The target was the DUF2218 domain-containing protein from an unclassified Shimia.

Target sequence: MTSLSQTTILSPKARGYVTQLTQHFGHKIRVEHVESESECTAVFHFSAGTAHVRADEKSLTLSARAATVGQLRQVEDIIGAHLERFAFREDLRVVWSEENSIE

Starting minibinder sequence: MKEILDNIHDKLQQNLSFSQQAQVIKEGVAQMPPEYRALFAKFDFDNLSDDDFLKALDIMKAIYKKLN

Folding the sequences together gives this model.
Amino acid sequence: MTSLSQTTILSPKARGYVTQLTQHFGHKIRVEHVESESECTAVFHFSAGTAHVRADEKSLTLSARAATVGQLRQVEDIIGAHLERFAFREDLRVVWSEENSIE
Amino acid sequence: MKEILDNIHDKLQQNLSFSQQAQVIKEGVAQMPPEYRALFAKFDFDNLSDDDFLKALDIMKAIYKKLN
Repeated sequence: MTSLSQTTILSPKARGYVTQLTQHFGHKIRVEHVESESECTAVFHFSAGTAHVRADEKSLTLSARAATVGQLRQVEDIIGAHLERFAFREDLRVVWSEENSIE
Repeated sequence: MKEILDNIHDKLQQNLSFSQQAQVIKEGVAQMPPEYRALFAKFDFDNLSDDDFLKALDIMKAIYKKLN
């Protein structure tokens, strides 16, 4: 059983936030980070679950995945709280949409 | 003051380690007027926890909102 949630945020600074998150967490957890000309992605391997982040020139998509809803909330809180703080110039609020896996 | 916060934000978007990110905040705070600098007095930027890093950014967010 897998719990999933997703959010998409419009920001011209999206790629910079992915870089900030990757470097911030990379000393604590395993982070897989890929850069290309058109987009960047990162996968954050938290103990509670994983966060997948994708950014292009104008948007940032966050996906959280965990075995339980409680663990899903932990992943959401960790990655979302850091993003909101890194984006302190923007009045950015991360709001997750629930997407349940069909099991 | 706004320029100091803008500079911190822009530098943090660079490819910096966690310790370099803390250093950016430390140096930016040192440039602030005393009344703003005092808000950060409790933090040890040379040995900054993740929680205190987030608290420092929360303070900057609150200041930025007041300036705009």

Nothing here was measured: the structures and the effects on binding all came from computational prediction.

The first round put valine in place of Leu57 and glutamine in place of Lys61, both in the binder's fourth helix. Leu57 had rested against the target's Arg85, Phe86 and Phe88, and Lys61 against Phe88. The pair was predicted to diminish binding, and the starting design stayed as the reference, the best design so far. The variant could not be placed reliably on the target. Both new side chains were shorter and may have covered Phe88 less well, but their effects could not be separated.

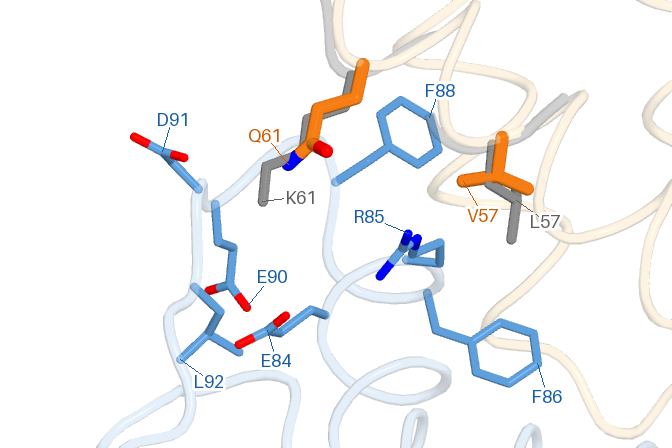
Valine in place of Leu57 and glutamine in place of Lys61 near the target's Arg85, Phe86 and Phe88, with old side chains gray, new ones orange and target residues blue. Here and below, any dashes link polar atoms that lie close in one sampled model; a bond that most other predictions lack is treated as absent in the text.

The second round tried tyrosine in place of His9, a first-helix residue that hydrogen-bonded to the target's Tyr17 and Arg89 and lay against Phe88 and Arg89. Predicted binding was essentially unchanged, and the edit was not kept. Tyrosine preserved that packing and the bond to Tyr17, and extended to the target's Lys13 and Ala87, but gave up the bond to Arg89. The broader contact plausibly just offset the loss.

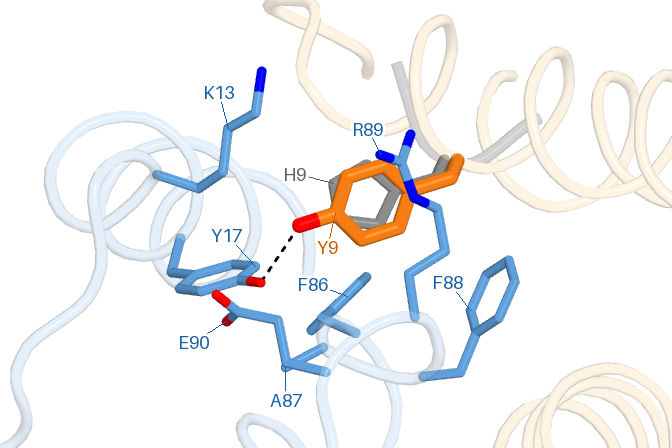
Tyrosine in place of His9, with the target's Lys13, Tyr17, Ala87, Phe88 and Arg89.

Next came lysine in place of Leu57, the binder's contact with Arg85, Phe86 and Phe88, and methionine in place of Lys65, which only grazed the target's Asp91. These edits were predicted to diminish binding sharply and were discarded. No dependable complex emerged. Lysine was the likelier cause, since it would bring a positive charge into a largely nonpolar site beside an arginine, although it was not tested alone.

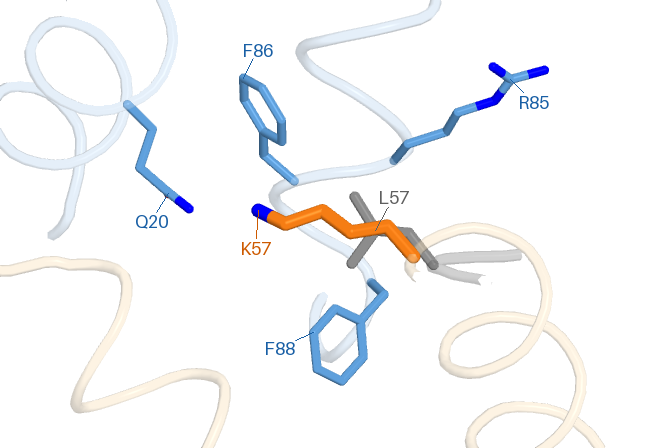
Lysine in place of Leu57, with the target's Arg85, Phe86 and Phe88.

The fourth round placed methionine in place of Leu54, which packed from the binder's fourth helix against the target's His82 and Arg85. The prediction showed no appreciable change in binding, so the reference stood. Methionine held both contacts and reached the target's His24, while the binder's Asp50 lost its hydrogen bonds to His24 and His82. The longer chain seemed to fit, but at its neighbour's expense.

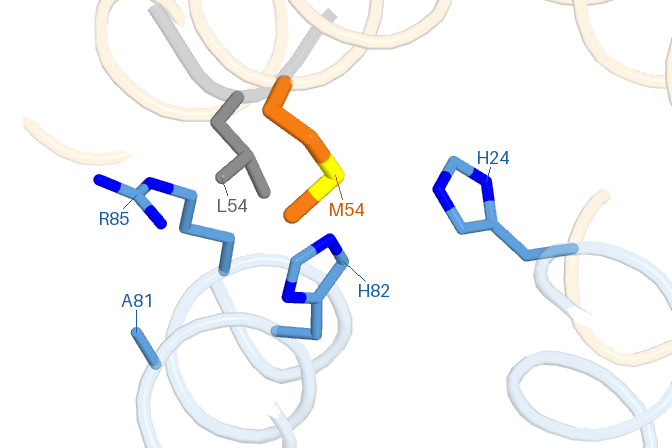
Methionine in place of Leu54, with the target's His24, His82 and Arg85.

Round five introduced glutamine in place of Asp10 and leucine in place of Gln13, both in the binder's first helix. Asp10 had formed a salt bridge with the target's Arg89. Gln13 had lain along the target's Lys13, Gly16 and Tyr17, hydrogen-bonding to the backbone of Lys13. Together the edits were predicted to diminish binding, and neither was retained. The variant's position on the target was uncertain. Neutral glutamine cannot form a salt bridge, and branched leucine may have fitted poorly where an unbranched chain had lain; either could have been responsible.

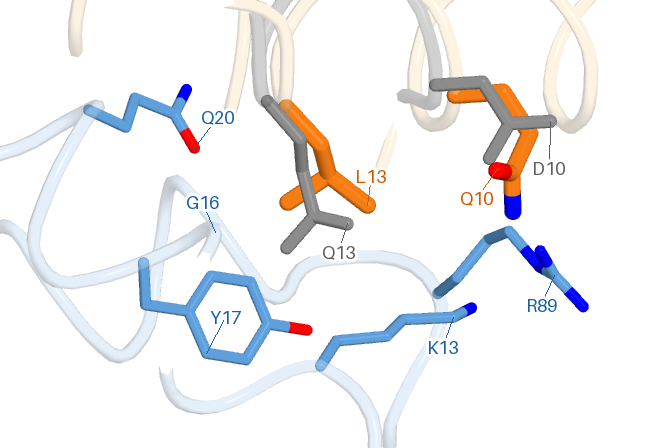
Leucine in place of Gln13 and glutamine in place of Asp10, with the target's Lys13, Gly16, Tyr17 and Arg89.

In round six, the binder received glutamine in place of Leu16, a loop residue that brushed the target's Gln23, and aspartate in place of Leu57, which met Arg85, Phe86 and Phe88. The combination was predicted to diminish binding and was dropped. Again there was no trustworthy pose. Aspartate might in principle pair with Arg85, but a short, charged side chain is a poor partner for phenylalanine rings. The substitutions at position 57 all pointed to a need for leucine's nonpolar bulk, though each came with another edit.

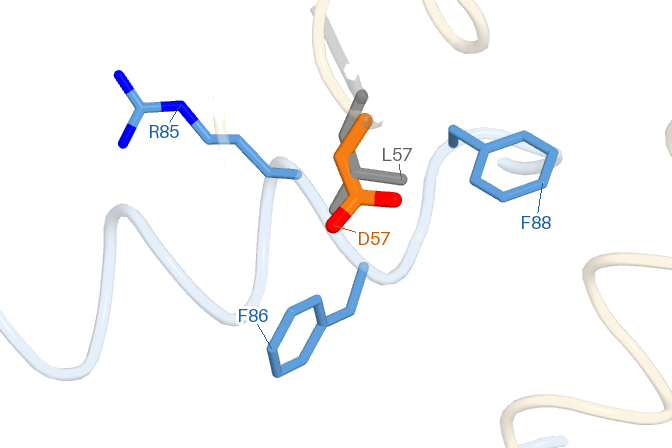
Aspartate in place of Leu57, with the target's Arg85, Phe86 and Phe88.

The seventh round tested methionine in place of Gln21, which hydrogen-bonded from the binder's second helix to the target's His24. Binding was predicted to stay about level, and glutamine was retained. Methionine made only glancing contact with the target's Gln20, Gln23 and Phe86, and the binder's Asp50 lost its bond to His82. In this design, the bond from position 21 to His24 appeared dispensable.

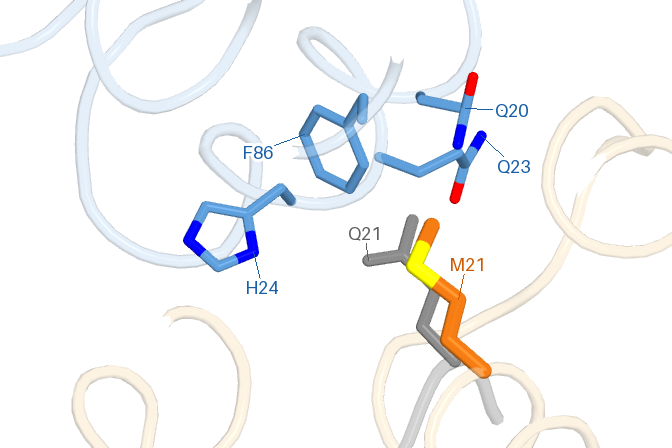
Methionine in place of Gln21, with the target's Gln20, Gln23, His24 and Phe86.

Round eight made a single edit, serine in place of Gln13, the binder residue spanning the target's Lys13, Gly16 and Tyr17. It was predicted to diminish binding and was not adopted. The complex could not be modelled with confidence. Serine is polar like glutamine but much shorter, which suggested that reach mattered here and that polarity alone was insufficient.

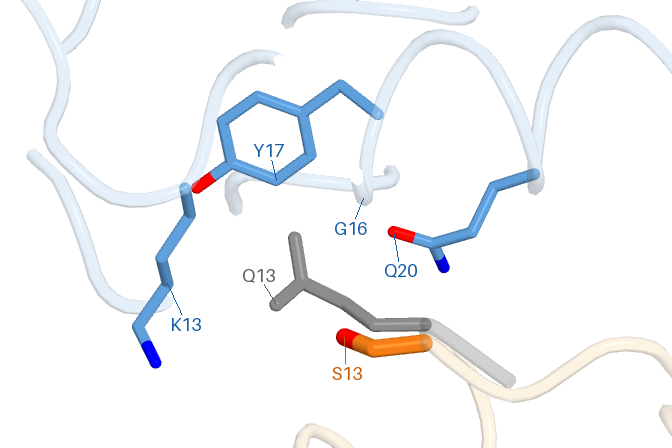
Serine in place of Gln13, with the target's Lys13, Gly16, Tyr17 and Gln20.

The ninth round used glutamate in place of Asp58, a fourth-helix residue that both packed against the target's Arg85 and formed a salt bridge with it. This left predicted binding much as it was, and the reference did not change. Glutamate kept the salt bridge without the packing. Arginine's flexible side chain could probably accommodate an acid of either length.

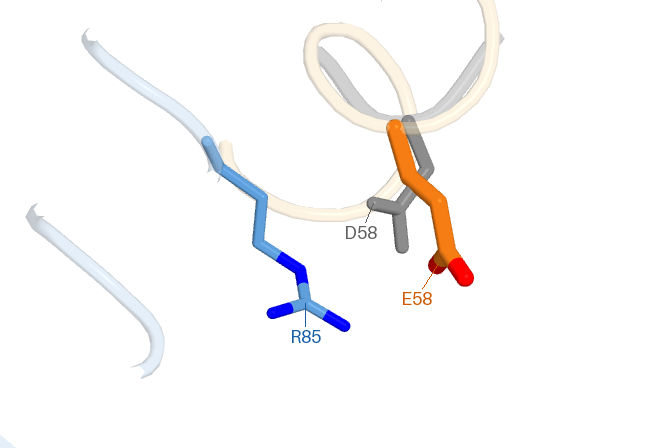
Glutamate in place of Asp58, with the target's Arg85.

Round ten combined glutamate in place of Asp50 with tyrosine in place of Leu54. The binder's Asp50 had hydrogen-bonded to the target's His24 and His82 and formed a salt bridge with Lys28, while Leu54 had touched His82 and Arg85. No clear change in binding was predicted, and the pair was set aside. Glutamate kept only the salt bridge. Tyrosine took over hydrogen bonding to His24 and packed against His24, His82, Arg85 and Phe86. Farther away, the binder's Asp10 switched from the target's Arg89 to Lys13. Gains and losses appeared to cancel.

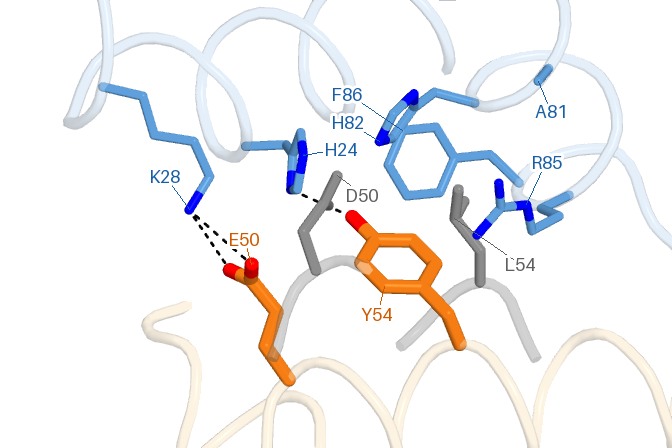
Tyrosine in place of Leu54 and glutamate in place of Asp50, with the target's His24, Lys28, His82, Arg85 and Phe86.

The eleventh round paired tyrosine in place of His9 with isoleucine in place of Met60. The binder's His9 had engaged the target's Tyr17, Phe88 and Arg89, and Met60 had met Phe88 from the fourth helix. The pair was predicted to boost binding, and this variant became the reference. Tyr9 bonded to Tyr17 and lay against Ala87, Phe88 and Arg89, while Ile60 stayed on Phe88. The binder's Gln21 gained packing on His24 and Phe86, whereas its Gln13 lost packing and now bonded to the target's Gln20. Since tyrosine alone had been neutral, the gain presumably required isoleucine, alone or in combination. Its more rigid side chain may have given Phe88 a firmer seat.

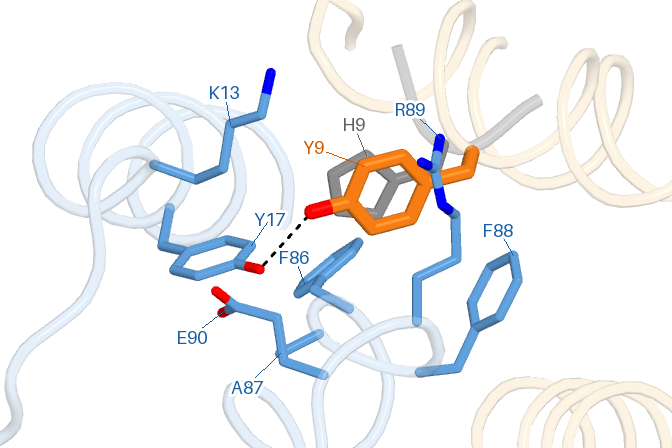
Tyrosine in place of His9, with the target's Tyr17, Ala87, Phe88 and Arg89.

Round twelve put methionine in place of Gln13, the binder residue now bonded to the target's Gln20, and arginine in place of Lys61, which leaned on Phe88. These edits were predicted to boost binding, and both entered the reference. Met13 restored packing along the target's Lys13, Gly16 and Tyr17. Long and unbranched like glutamine, it may have supplied a shape that serine and leucine lacked. Arg61 stayed on Phe88 and added a salt bridge to the target's Glu84, despite coming close to the like-charged Arg85. Either edit, or both, could have produced the gain.

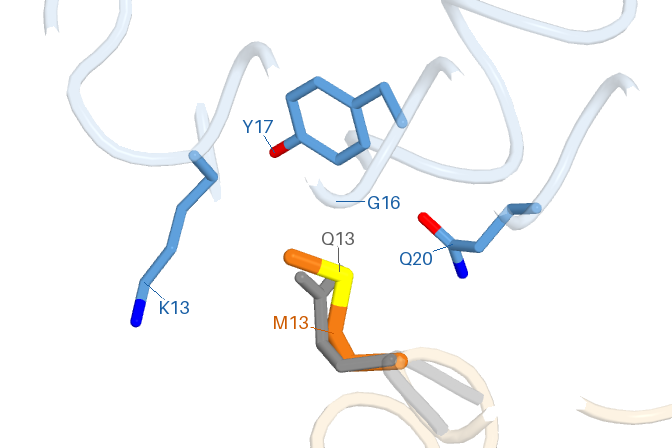
Methionine in place of Gln13, with the target's Lys13, Gly16, Tyr17 and Gln20.

The thirteenth round brought glutamate in place of Phe53 and aspartate in place of Arg61 in the binder's fourth helix. Phe53 had packed against the target's His24 and Phe86, and Arg61 had engaged Glu84 and Phe88. A steep fall in binding was predicted, and the edits were rejected. No credible bound arrangement was found. Glutamate replaced an aromatic contact with a charge, and aspartate would face Glu84 with the same charge, so both were plausible causes.

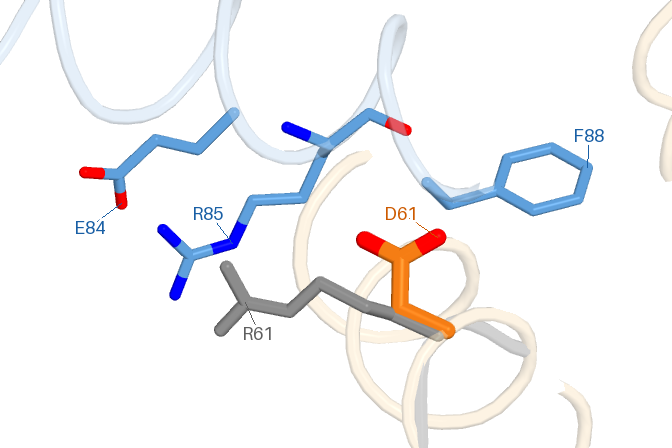
Aspartate in place of Arg61, overlaid on the reference's pose, with the target's Glu84, Arg85 and Phe88.

Round fourteen examined phenylalanine in place of Leu5, a first-helix residue at the fringe of the target's Phe88. The edit was predicted to diminish binding, so leucine stayed. The new ring likewise only skimmed Phe88. Elsewhere, the binder's Leu57 gained contact with Phe86, but Arg61 lost its salt bridge to Glu84 and Asp50 its packing on His82. The added bulk may have shifted the binder's helices without adding useful contact of its own.

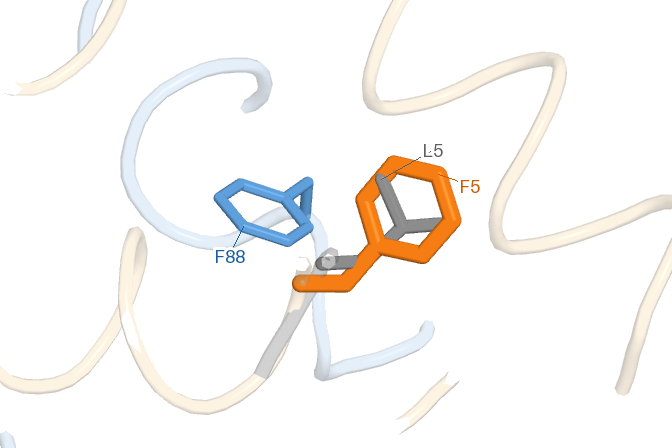
Phenylalanine in place of Leu5, with the target's Phe88.

In round fifteen the edit was serine in place of Phe18, whose ring extended from the binder's second helix to the target's His24 and His27. It was predicted to boost binding and was carried into the reference. Serine still touched His24 but no longer reached His27. The contacts did not explain the gain, although a small polar residue may simply have been easier to accommodate there than a bulky ring.

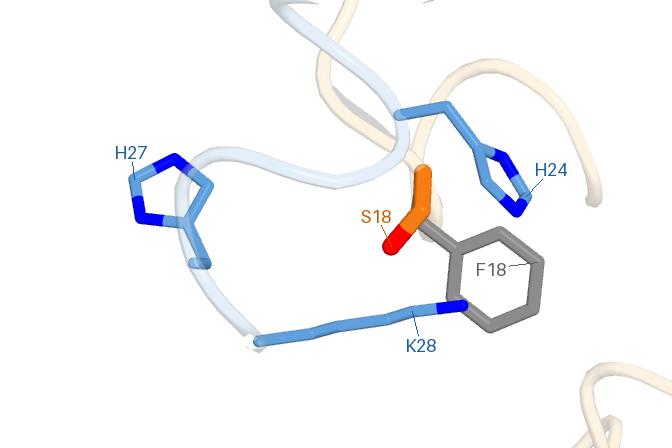
Serine in place of Phe18, with the target's His24, His27 and Lys28.

The sixteenth round tried methionine in place of Gln21 alongside proline in place of Lys42. The binder's Gln21 now hydrogen-bonded to the target's His24 and the backbone of Gln20, and packed on His24 and Phe86; Lys42 sat in a loop with no lasting target contact. The pair was predicted to diminish binding greatly and was not kept. Methionine packed on Gln20 and Phe86 but lost the hydrogen bonds and left His24, while proline remained clear of the target. Gln21 may have grown more important since round seven, or proline may have strained the binder's loop.

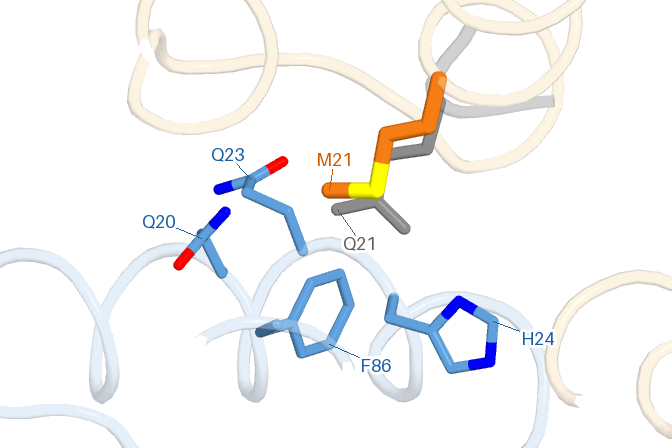
Methionine in place of Gln21, with the target's Gln20, Gln23, His24 and Phe86.

Round seventeen set arginine in place of Leu5 and tryptophan in place of Tyr9. The binder's Leu5 had lightly touched the target's Phe88, and Tyr9 had bonded to Tyr17 while resting on Ala87, Phe88 and Arg89. Predicted binding dropped markedly, and the reference was retained. The variant had no well-defined position on the target. Tryptophan may have been too large for a site that accepted histidine and tyrosine, and arginine added a positive charge near the target's Phe88 and Arg89 loop, but neither effect was isolated.

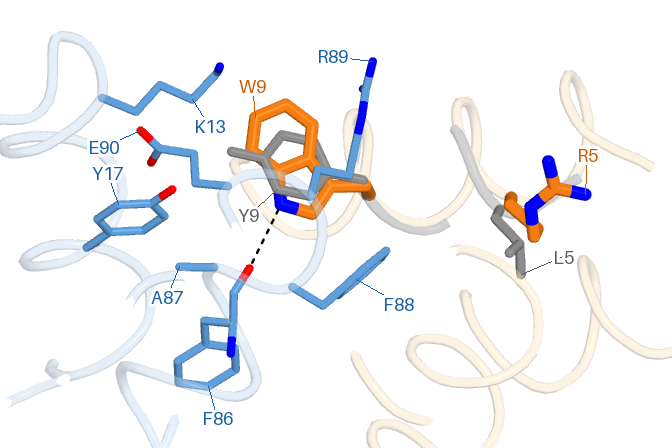
Tryptophan in place of Tyr9 and arginine in place of Leu5, with the target's Tyr17, Phe88 and Arg89.

The eighteenth round introduced methionine in place of Gln21 and methionine in place of Leu54. The binder's Gln21 had engaged the target's Gln20, His24 and Phe86, and Leu54 had packed on Ala81, His82 and Arg85. Together they were predicted to diminish binding, and neither was adopted. Met21 lay against Gln23 and Phe86, and Met54 against His24, His82, Arg85 and Phe86. The side chain of His24 lost its hydrogen bonds from both position 21 and the binder's Asp50. Each edit had been neutral in the starting design, so losing both polar partners at once may have been costly, or the altered reference may have been less forgiving.

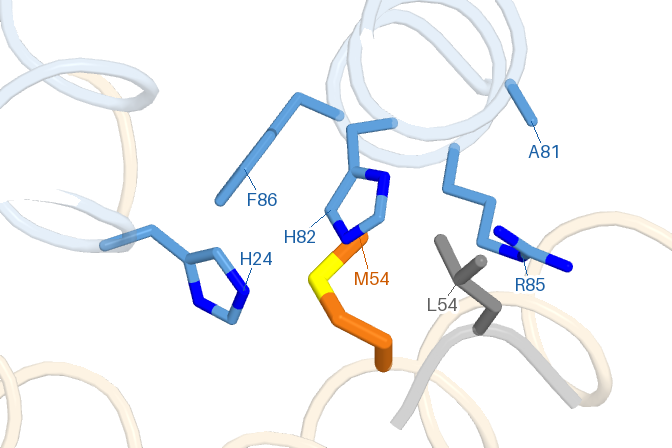
Methionine in place of Leu54, with the target's His24, Ala81, His82, Arg85 and Phe86.

The best design overall was therefore the reference from round fifteen, which carried Tyr9, Met13, Ser18, Ile60 and Arg61. Its interface was modelled with confidence, and it was predicted to bind far better than the starting design.

Final minibinder sequence: MKEILDNIYDKLMQNLSSSQQAQVIKEGVAQMPPEYRALFAKFDFDNLSDDDFLKALDIIRAIYKKLN

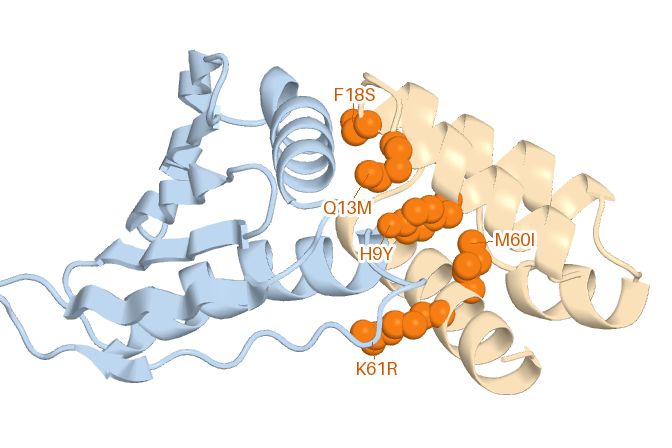
The whole final complex, with the target pale blue, the binder pale orange and the side chains that differ from the start as orange spheres.

The predictions favored a binder that surrounded the target's Phe86 and Phe88 with nonpolar side chains: Phe53 on the former, and Ile8, Tyr9, Leu57, Ile60 and Tyr64 on the latter. Position 9 suited a medium-sized ring able to hydrogen-bond to the target's Tyr17. Position 13 suited a long, unbranched chain lying across the target's Gly16 and Tyr17, and a small serine was preferred to phenylalanine at position 18. Around this core, the favored design matched the target's charges, with acids at binder positions 6 and 10 for Arg89, at 50 for Lys28 and at 58 for Arg85, and arginine at 61 for Glu84. It also kept Gln21 and Asp50 as hydrogen-bonding partners for the target's His24.

The predictions disfavored a short side chain at binder position 13 and a bulky ring at position 5. With less certainty, because the edits came in pairs, they also argued against shrinking or charging Leu57, putting acids at 53 and 61, neutralizing Asp10, enlarging Tyr9 to tryptophan, placing proline at 42, and stripping the target's His24 of its polar partners.